The target is a DUF1857 domain-containing protein.

Target sequence: MISVSRKLEVNPADGSAGIKLNRQQVWVGLVRKAENAVPYVEAITSCVVVQQQPERLIREVVLHGETLQELILFFPEERVEFVRLSGQAKGLIKNIIEEDPDGTLHLRFTFDMVLEGVEPGSEKEKEFAAGMEAAYLDAVRTTLRRIRDEAVAQA

Starting binder: SNSKKLLIKLINYFVDKIEGEKEEGPEELTPEEKKEADKVIKENIPGLKSVEDFGKFLKDIFKKRR

Here is the predicted structure of the unmutated complex.
């Protein structure tokens, strides 16, 4: 089992990211990413929604050339859960909007994954985990950038 | 295809059952649908062989959410 939890500030205190985003703006961006991940995740080359409801969506993606199915659960303005149903790495991925007591917004990602055919605690498992962590950090940075770009365009 | 439609039906069935939200969820699989569902799962999901394996996989994931 691989388990990772990392977070990024939505609005860095030094103002380097640009305009300030609120919780709802981040939420809308997470929904858009769930509906089409291609602009957000470099390794995803196709993203097709095969069923959609207000609280859940099922999609088929091509990730690193492999076709995968994902179940996505929506918890409005709180989190999006991605249940990866197939492929070598199966499990639960979350994108969570968090707010510190001082009002500082963070976007957290977590994943809890089982690798089929890889021994727990092995070097292979550690390499896979490091690669996934790096890819998800990049995807979260891209998500925040695109949300901010859209917010600027609408201002 | 019919295989993709069946996988979607299974996903919805188990999510509804695990969440406990609907008594009138997706209809129970017929024996023929069960047989085909086992095949679809075995062919498309590494490490799983049956509808029962798939249900357990989803149930275990949802337990870890807590």
């Amino acid at each position: 089992m691989i388990s990772v939890s990392r977070k990024l500030e939505v609005n860095p205190a030094d103002g380097s990211a640009g305009i300030k985003l609120n919780r709802q703006q981040v939420w809308v961006g997470l929904v858009r990413k769930a509906e089409n991940a291609v602009p957000y995740v470099e390794a995803i080359t196709s993203c097709v929604v095969v069923q959609q409801q207000p609280e859940r969506l099922i999609r088929e993606v091509v990730l690193h050339g492999e076709t995968l199915q994902e179940l996505i659960l929506f918890f409005p303005e709180e989190r999006v859960e991605f249940v990866r149903l197939s492929g070598q790495a199966k499990g639960l991925i979350k994108n969570i909007i968090e707010e510190d007591p001082d009002g500082t917004l963070h976007l957290r990602f977590t994943f809890d994954m089982v690798l089929e055919g890889v021994e727990p605690g092995s070097e292979k498992e550690k390499e896979f985990a490091a690669g996934m962590e790096a890819a998800y950090l990049d995807a979260v940075r891209t998500t925040l950038r695109r949300i901010r770009d859209e917010a600027v365009a609408q201002a | 295809s019919n295989s993709k439609k069946l996988l979607i039906k299974l996903i919805n069935y188990f999510v509804d059952k695990i969440e406990g939200e609907k008594e009138e969820g997706p209809e129970e699989l017929t024996p023929e649908e069960k047989k085909e569902a086992d095949k679809v799962i075995k062919e498309n999901i590494p490490g799983l062989k049956s509808v029962e394996d798939f249900g357990k996989f989803l149930k275990d994931i949802f337990k870890k959410r807590r």

All structures and binding outcomes here are computed predictions, and none comes from an experiment.

In round 1, what happens with p.Ile8Met and p.Val15Ser? In the binder's first helix, Ile8 rests against target Val50 and Gln51, and Val15 against target Arg56.

Result: Predicted affinity is much lower, and the binder cannot be placed reliably. Flexible methionine and small, polar serine may both fit less snugly than the branched residues they replace.

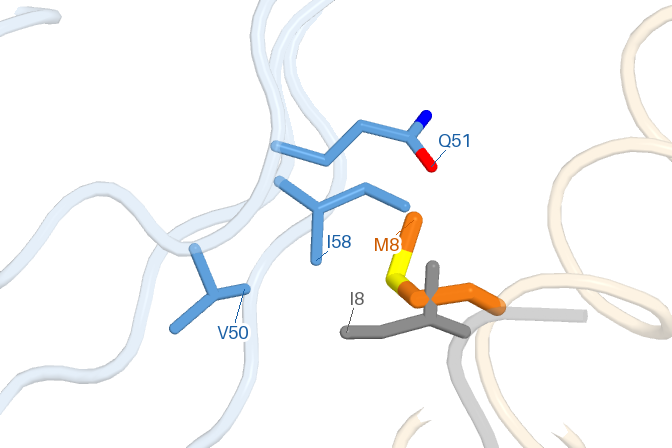
The p.Ile8Met variant is overlaid on the earlier pose near target Val50, Gln51 and Ile58, with the old side chain gray, the new orange and target residues blue. These views use one predicted model apiece and draw its polar contacts as dashes; some don't hold up in repeat predictions, and the text doesn't count them.

Round 2 makes p.Asp16Glu in the starting design. Does length matter in the salt bridge between binder Asp16 and target Arg56?

Result: Predicted affinity is far lower, with no dependable binding position. Since the charge is unchanged, the bridge may need aspartate's shorter reach.

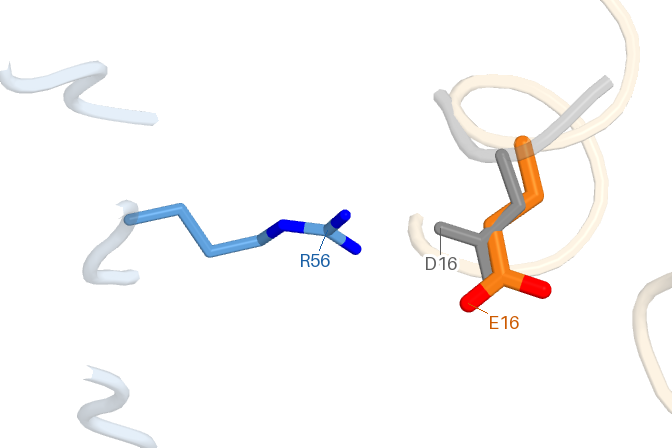
The p.Asp16Glu variant is overlaid on the earlier pose beside target Arg56.

What does p.Arg65Phe do in round 3? Arg65, in the binder's third helix, forms a salt bridge with target Glu81 but lies near the like-charged target Arg79.

Result: Predicted affinity is higher, making this the running best. Phe65 lies against target Met1, Leu92 and Asp112, with a backbone hydrogen bond to target Lys94. The ring probably buries nonpolar surface, while binder Arg66 takes over beside Glu81 and Arg79.

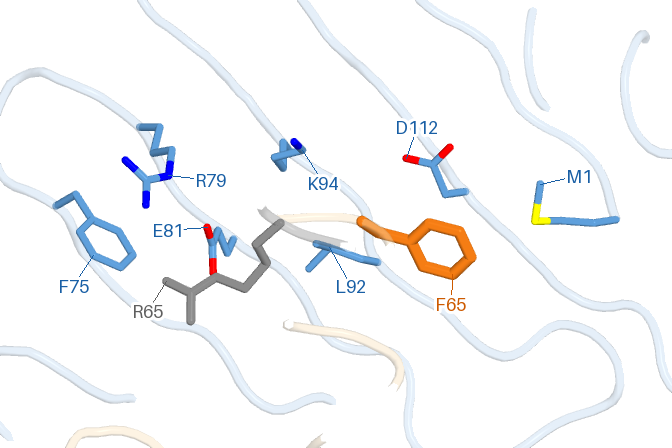
The p.Arg65Phe change is shown among target Met1, Arg79, Glu81, Leu92, Lys94 and Asp112.

How do p.Ile45Leu and p.Phe54Leu fare in round 4? Binder Ile45, in a loop, grazes target Leu85 and Lys90, while Phe54, in the third helix, leans on that same Leu85.

Result: The pair gives higher predicted affinity and joins Phe65 in the running best. Leu45 settles against target Gln69 and Leu85, whereas Leu54 makes no lasting contact. A better-seated loop may explain the gain, though this round cannot separate the changes.

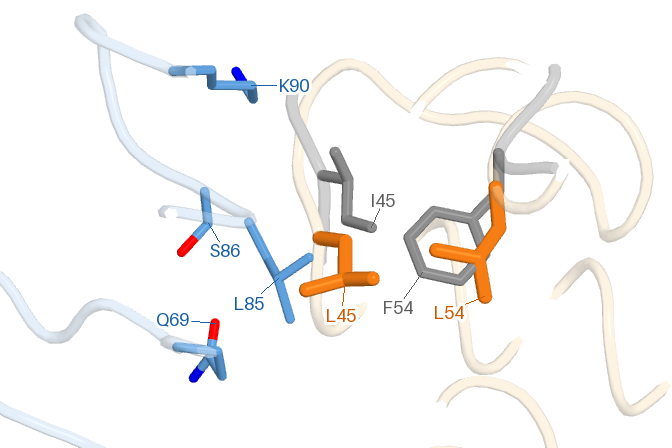
Both p.Ile45Leu and p.Phe54Leu appear with target Gln69, Leu85, Ser86 and Lys90.

Round 5 combines p.Asp16Tyr and p.Asn44Pro. What follows when binder Asp16, paired with target Arg56, and second-helix Asn44, which brushes target Gln69, are replaced?

Result: Predicted affinity is much lower. Tyr16 finds no stable partner, Pro44 only skims target Gln69 and Ser86, and binder Leu45 leaves Gln69. The lost salt bridge and proline's constraint on the backbone are both plausible causes.

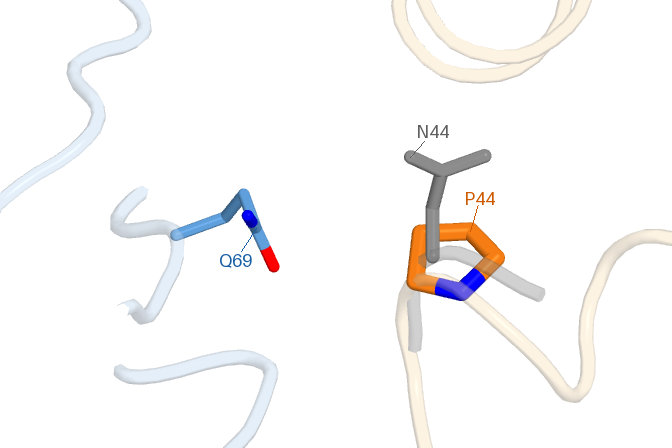
The p.Asn44Pro change is drawn near target Gln69.

What comes of p.Ile8Leu and p.Leu45Asp in round 6? Binder Ile8 now touches target Val50, Gln51 and Ile58, and Leu45 touches target Gln69 and Leu85.

Result: The variant has far lower predicted affinity. Leu8 loses Gln51, and Asp45 shifts to target Ser86 and Lys90, forming a salt bridge with the lysine. That bridge apparently cannot repay the packing lost at the two positions.

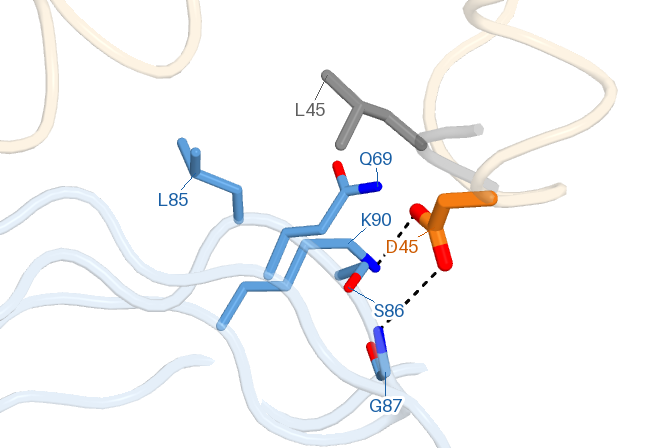
The p.Leu45Asp change is shown with target Gln69, Leu85, Ser86 and Lys90.

Round 7 tries p.Glu21Gln and p.Leu45Pro in the binder's loops. What is the effect, given that Glu21 sits near the like-charged target Glu55 and Leu45 meets target Gln69 and Leu85?

Result: Predicted affinity is much lower, and neither new residue holds a contact. Any relief from repulsion seems outweighed, probably by the loss of leucine's nonpolar reach.

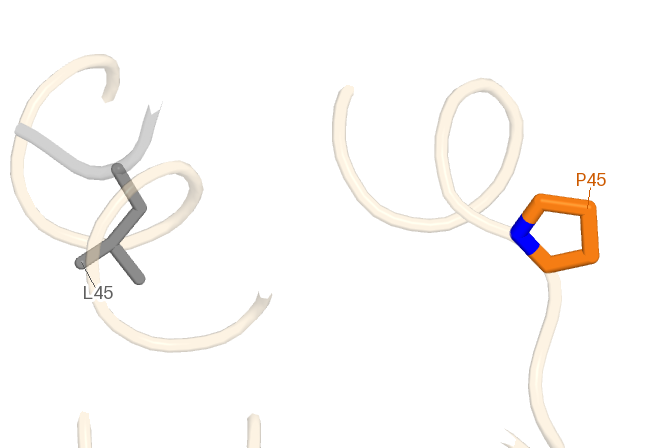
For p.Leu45Pro, the old binder is overlaid on the new pose, with no target residue near enough to draw.

Is p.Arg66Lys an even exchange in round 8? The binder's last residue, Arg66, lies along target Glu81 and forms a salt bridge with it, close to target Arg79.

Result: Lysine gives lower predicted affinity. It keeps the bridge and the nearby like charge but loses the close packing against Glu81, which arginine's broad, flat end may provide better.

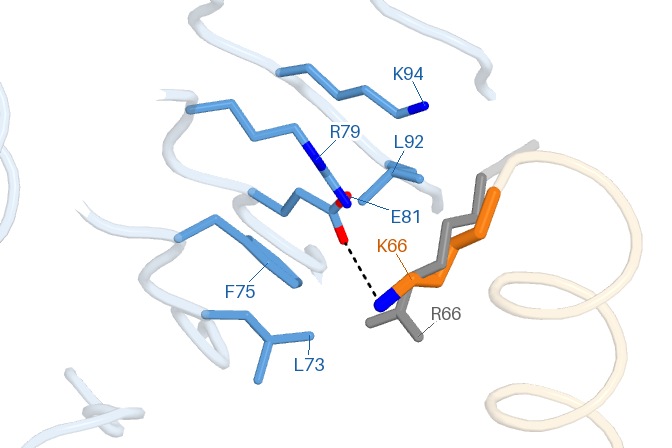
The p.Arg66Lys change appears with target Phe75, Arg79, Glu81 and their neighbors.

In round 9, how does the binder's third helix take p.Ile61Ser and p.Phe65Lys? Ile61 contacts target Val83 and Gly91, while Phe65 meets target Met1, Leu92, Lys94 and Asp112.

Result: Predicted affinity is far lower, and no trustworthy pose emerges. Putting polar side chains at both positions probably strips away the helix's hydrophobic hold.

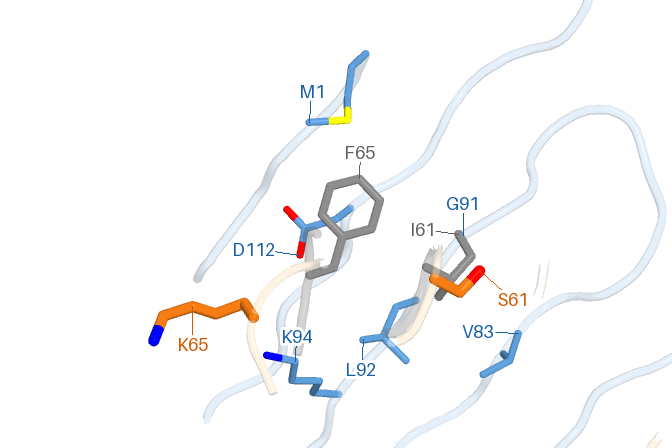
The p.Ile61Ser and p.Phe65Lys variant is overlaid on the earlier pose near target Met1, Val83, Gly91 and Leu92.

What do p.Leu7Tyr and p.Asn44Tyr bring to round 10? In the running best, first-helix Leu7 has no consistent contact, and Asn44 only brushes target Gln69.

Result: Higher predicted affinity makes this the running best, with both tyrosines carried forward. Tyr7 lies against target Gln69 and hydrogen-bonds to it, while Tyr44 grazes target Glu60 and Gln69. A ring bearing a hydroxyl plausibly suits this polar patch, but neither change is tested alone.

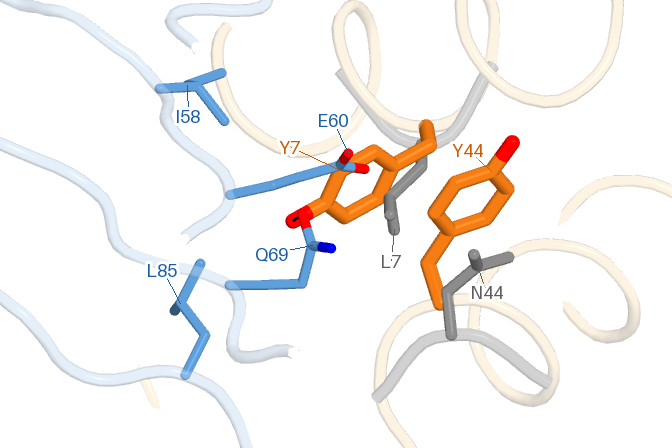
Both p.Leu7Tyr and p.Asn44Tyr are shown with target Ile58, Glu60, Gln69 and Leu85.

Round 11 asks what p.Glu21Ile does. Does it matter what replaces binder Glu21, a loop residue now without a regular target partner?

Result: Predicted affinity is about the same, so the running best keeps Glu21. Ile21 only skims target Arg56, suggesting that this position is peripheral.

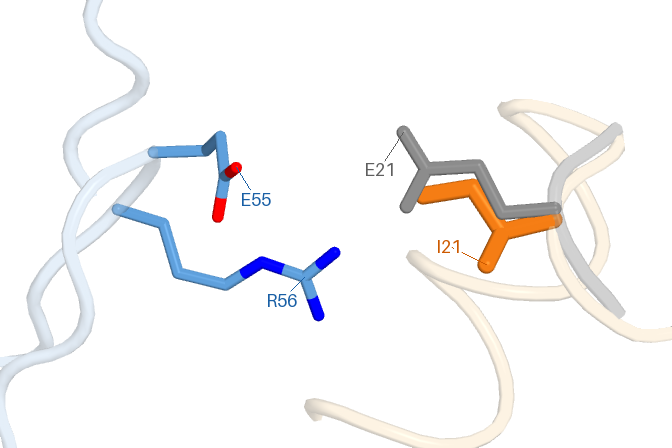
The p.Glu21Ile change is drawn near target Glu55 and Arg56.

What happens in round 12 when p.Leu45Ile restores the original loop residue? Binder Leu45 spans target Gln69 and Leu85.

Result: With isoleucine, predicted affinity is lower. Ile45 keeps Leu85 but misses Gln69. This single change supports a role for Leu45 in the round 4 gain, perhaps because branching farther from the backbone lets it reach both partners.

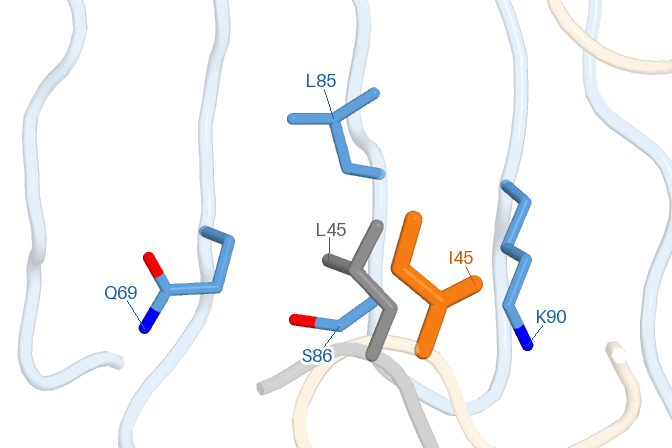
The p.Leu45Ile change appears with target Gln69, Leu85, Ser86 and Lys90.

Where do p.Leu58Trp and p.Phe65Gln lead in round 13? In the binder's third helix, Leu58 lightly touches target Leu71, Val83 and Leu85, and Phe65 meets target Met1, Leu92, Lys94 and Asp112.

Result: Predicted affinity is much lower. Trp58 presses against Leu71 and Leu85, but Gln65 retains only Leu92, and binder Arg66 loses its packing against target Glu81. Removing the ring at 65 is a likely cause, though tryptophan's bulk could also interfere.

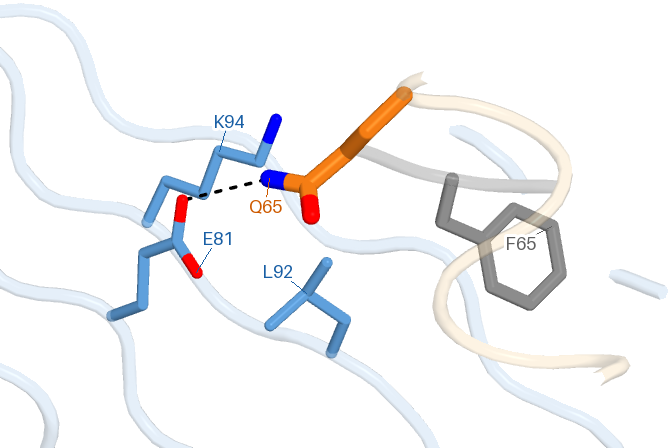
For p.Phe65Gln, the old binder is overlaid on the new pose near target Glu81, Leu92 and Lys94.

In round 14, what is the effect of p.Phe57Ala? Binder Phe57, in the third helix, rests on target Leu85 and Lys90.

Result: Predicted affinity is essentially unchanged, and Phe57 stays. Ala57 hardly reaches Leu85, and binder Tyr7 loses its hydrogen bond. However, binder Tyr44, Leu58 and Ile61 gain contact with target Gln69, Leu85 and Val83, respectively, which may compensate.

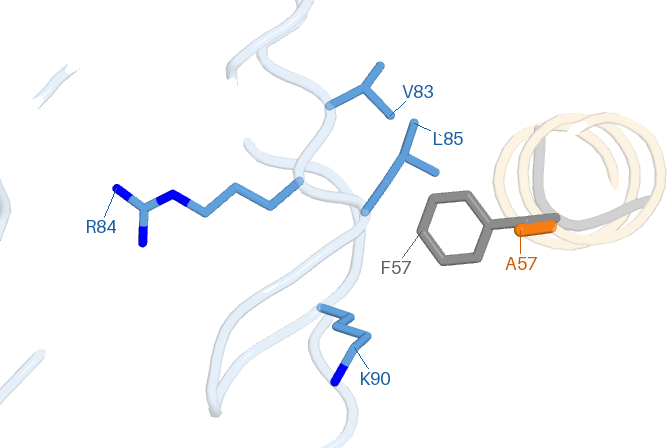
The p.Phe57Ala change is shown with target Val83, Arg84, Leu85 and Lys90.

How does the binder respond to p.Val15Thr and p.Tyr44Thr in round 15? Its Val15 touches target Arg56 and Leu71, while its Tyr44 grazes target Glu60 and Gln69.

Result: The pair has lower predicted affinity. Thr15 keeps Arg56 but loses Leu71, perhaps because a hydroxyl suits leucine less than a methyl does. Thr44 moves against Gln69, but binder Tyr7 loses its hydrogen bond there, so either change could be responsible.

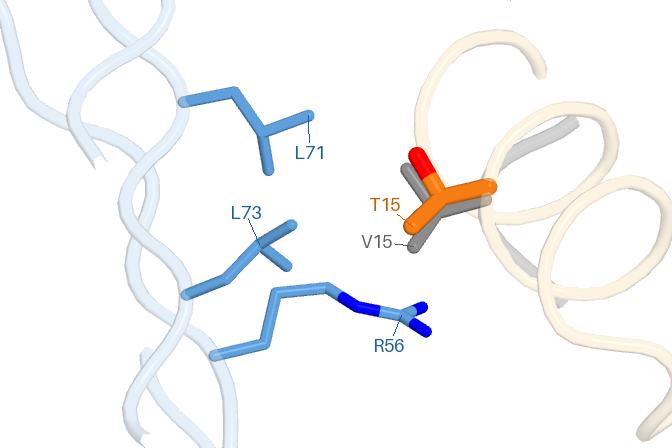
The p.Val15Thr change is drawn with target Arg56, Leu71 and Leu73.

What do p.Tyr44His and p.Ile61Gln do in round 16? Binder Tyr44 lies at the fringe of target Glu60 and Gln69, and Ile61 sits against target Gly91.

Result: Predicted affinity is lower. His44 makes a backbone hydrogen bond with Gln69, and binder Tyr7 switches its bond from Gln69 to Glu60. Gln61 only brushes target Val83, Gly91 and Leu92. Its amide may suit that nonpolar surface poorly, although the two effects remain entangled.

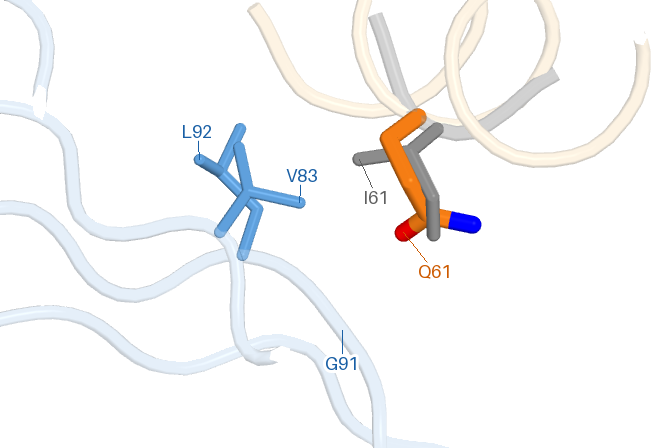
The p.Ile61Gln change appears with target Val83, Gly91 and Leu92.

The best design overall comes from round 10 and carries p.Leu7Tyr, p.Asn44Tyr, p.Ile45Leu, p.Phe54Leu and p.Arg65Phe. Its predicted affinity is much higher than the starting binder's, and its interface is modelled with confidence.

Final binder: SNSKKLYIKLINYFVDKIEGEKEEGPEELTPEEKKEADKVIKEYLPGLKSVEDLGKFLKDIFKKFR

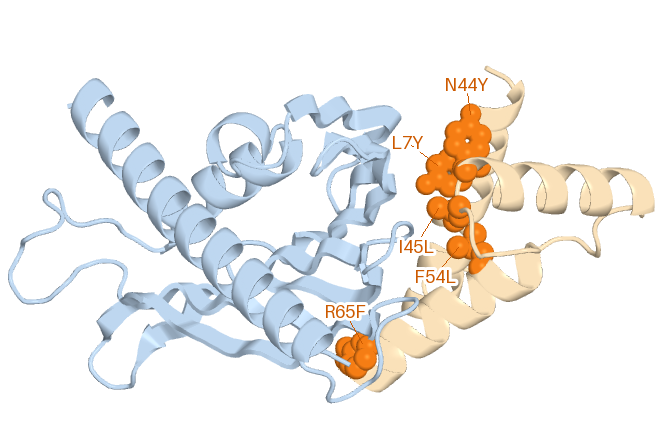
The final complex shows the target in pale blue, the binder in pale orange and side chains that differ from the start as orange spheres.

The predictions favor a binder that covers the target's exposed strands with nonpolar side chains and matches nearby charges precisely. Single changes give the clearest guidance: short, acidic Asp16 facing target Arg56, Leu45 spanning target Gln69 and Leu85, aromatic Phe65 by target Met1 and Leu92, and Arg66 along target Glu81.

Paired changes suggest keeping the binder's branched, nonpolar Ile8, Val15 and Ile61, which face target Val50, Leu71 and Gly91, respectively, and its tyrosines at 7 and 44 near target Gln69. Binder Lys4, Ile11, Asn12 and Phe62 also make contacts but go untested, while positions 21 and 57 tolerate isoleucine and alanine, respectively.

The predictions argue against polar replacements at binder positions 15, 45, 61 and 65, and against proline at 44 or 45, though these all come in pairs. They also warn against assuming that similar residues are interchangeable: glutamate at 16, isoleucine at 45 and lysine at 66 each lower predicted affinity on their own.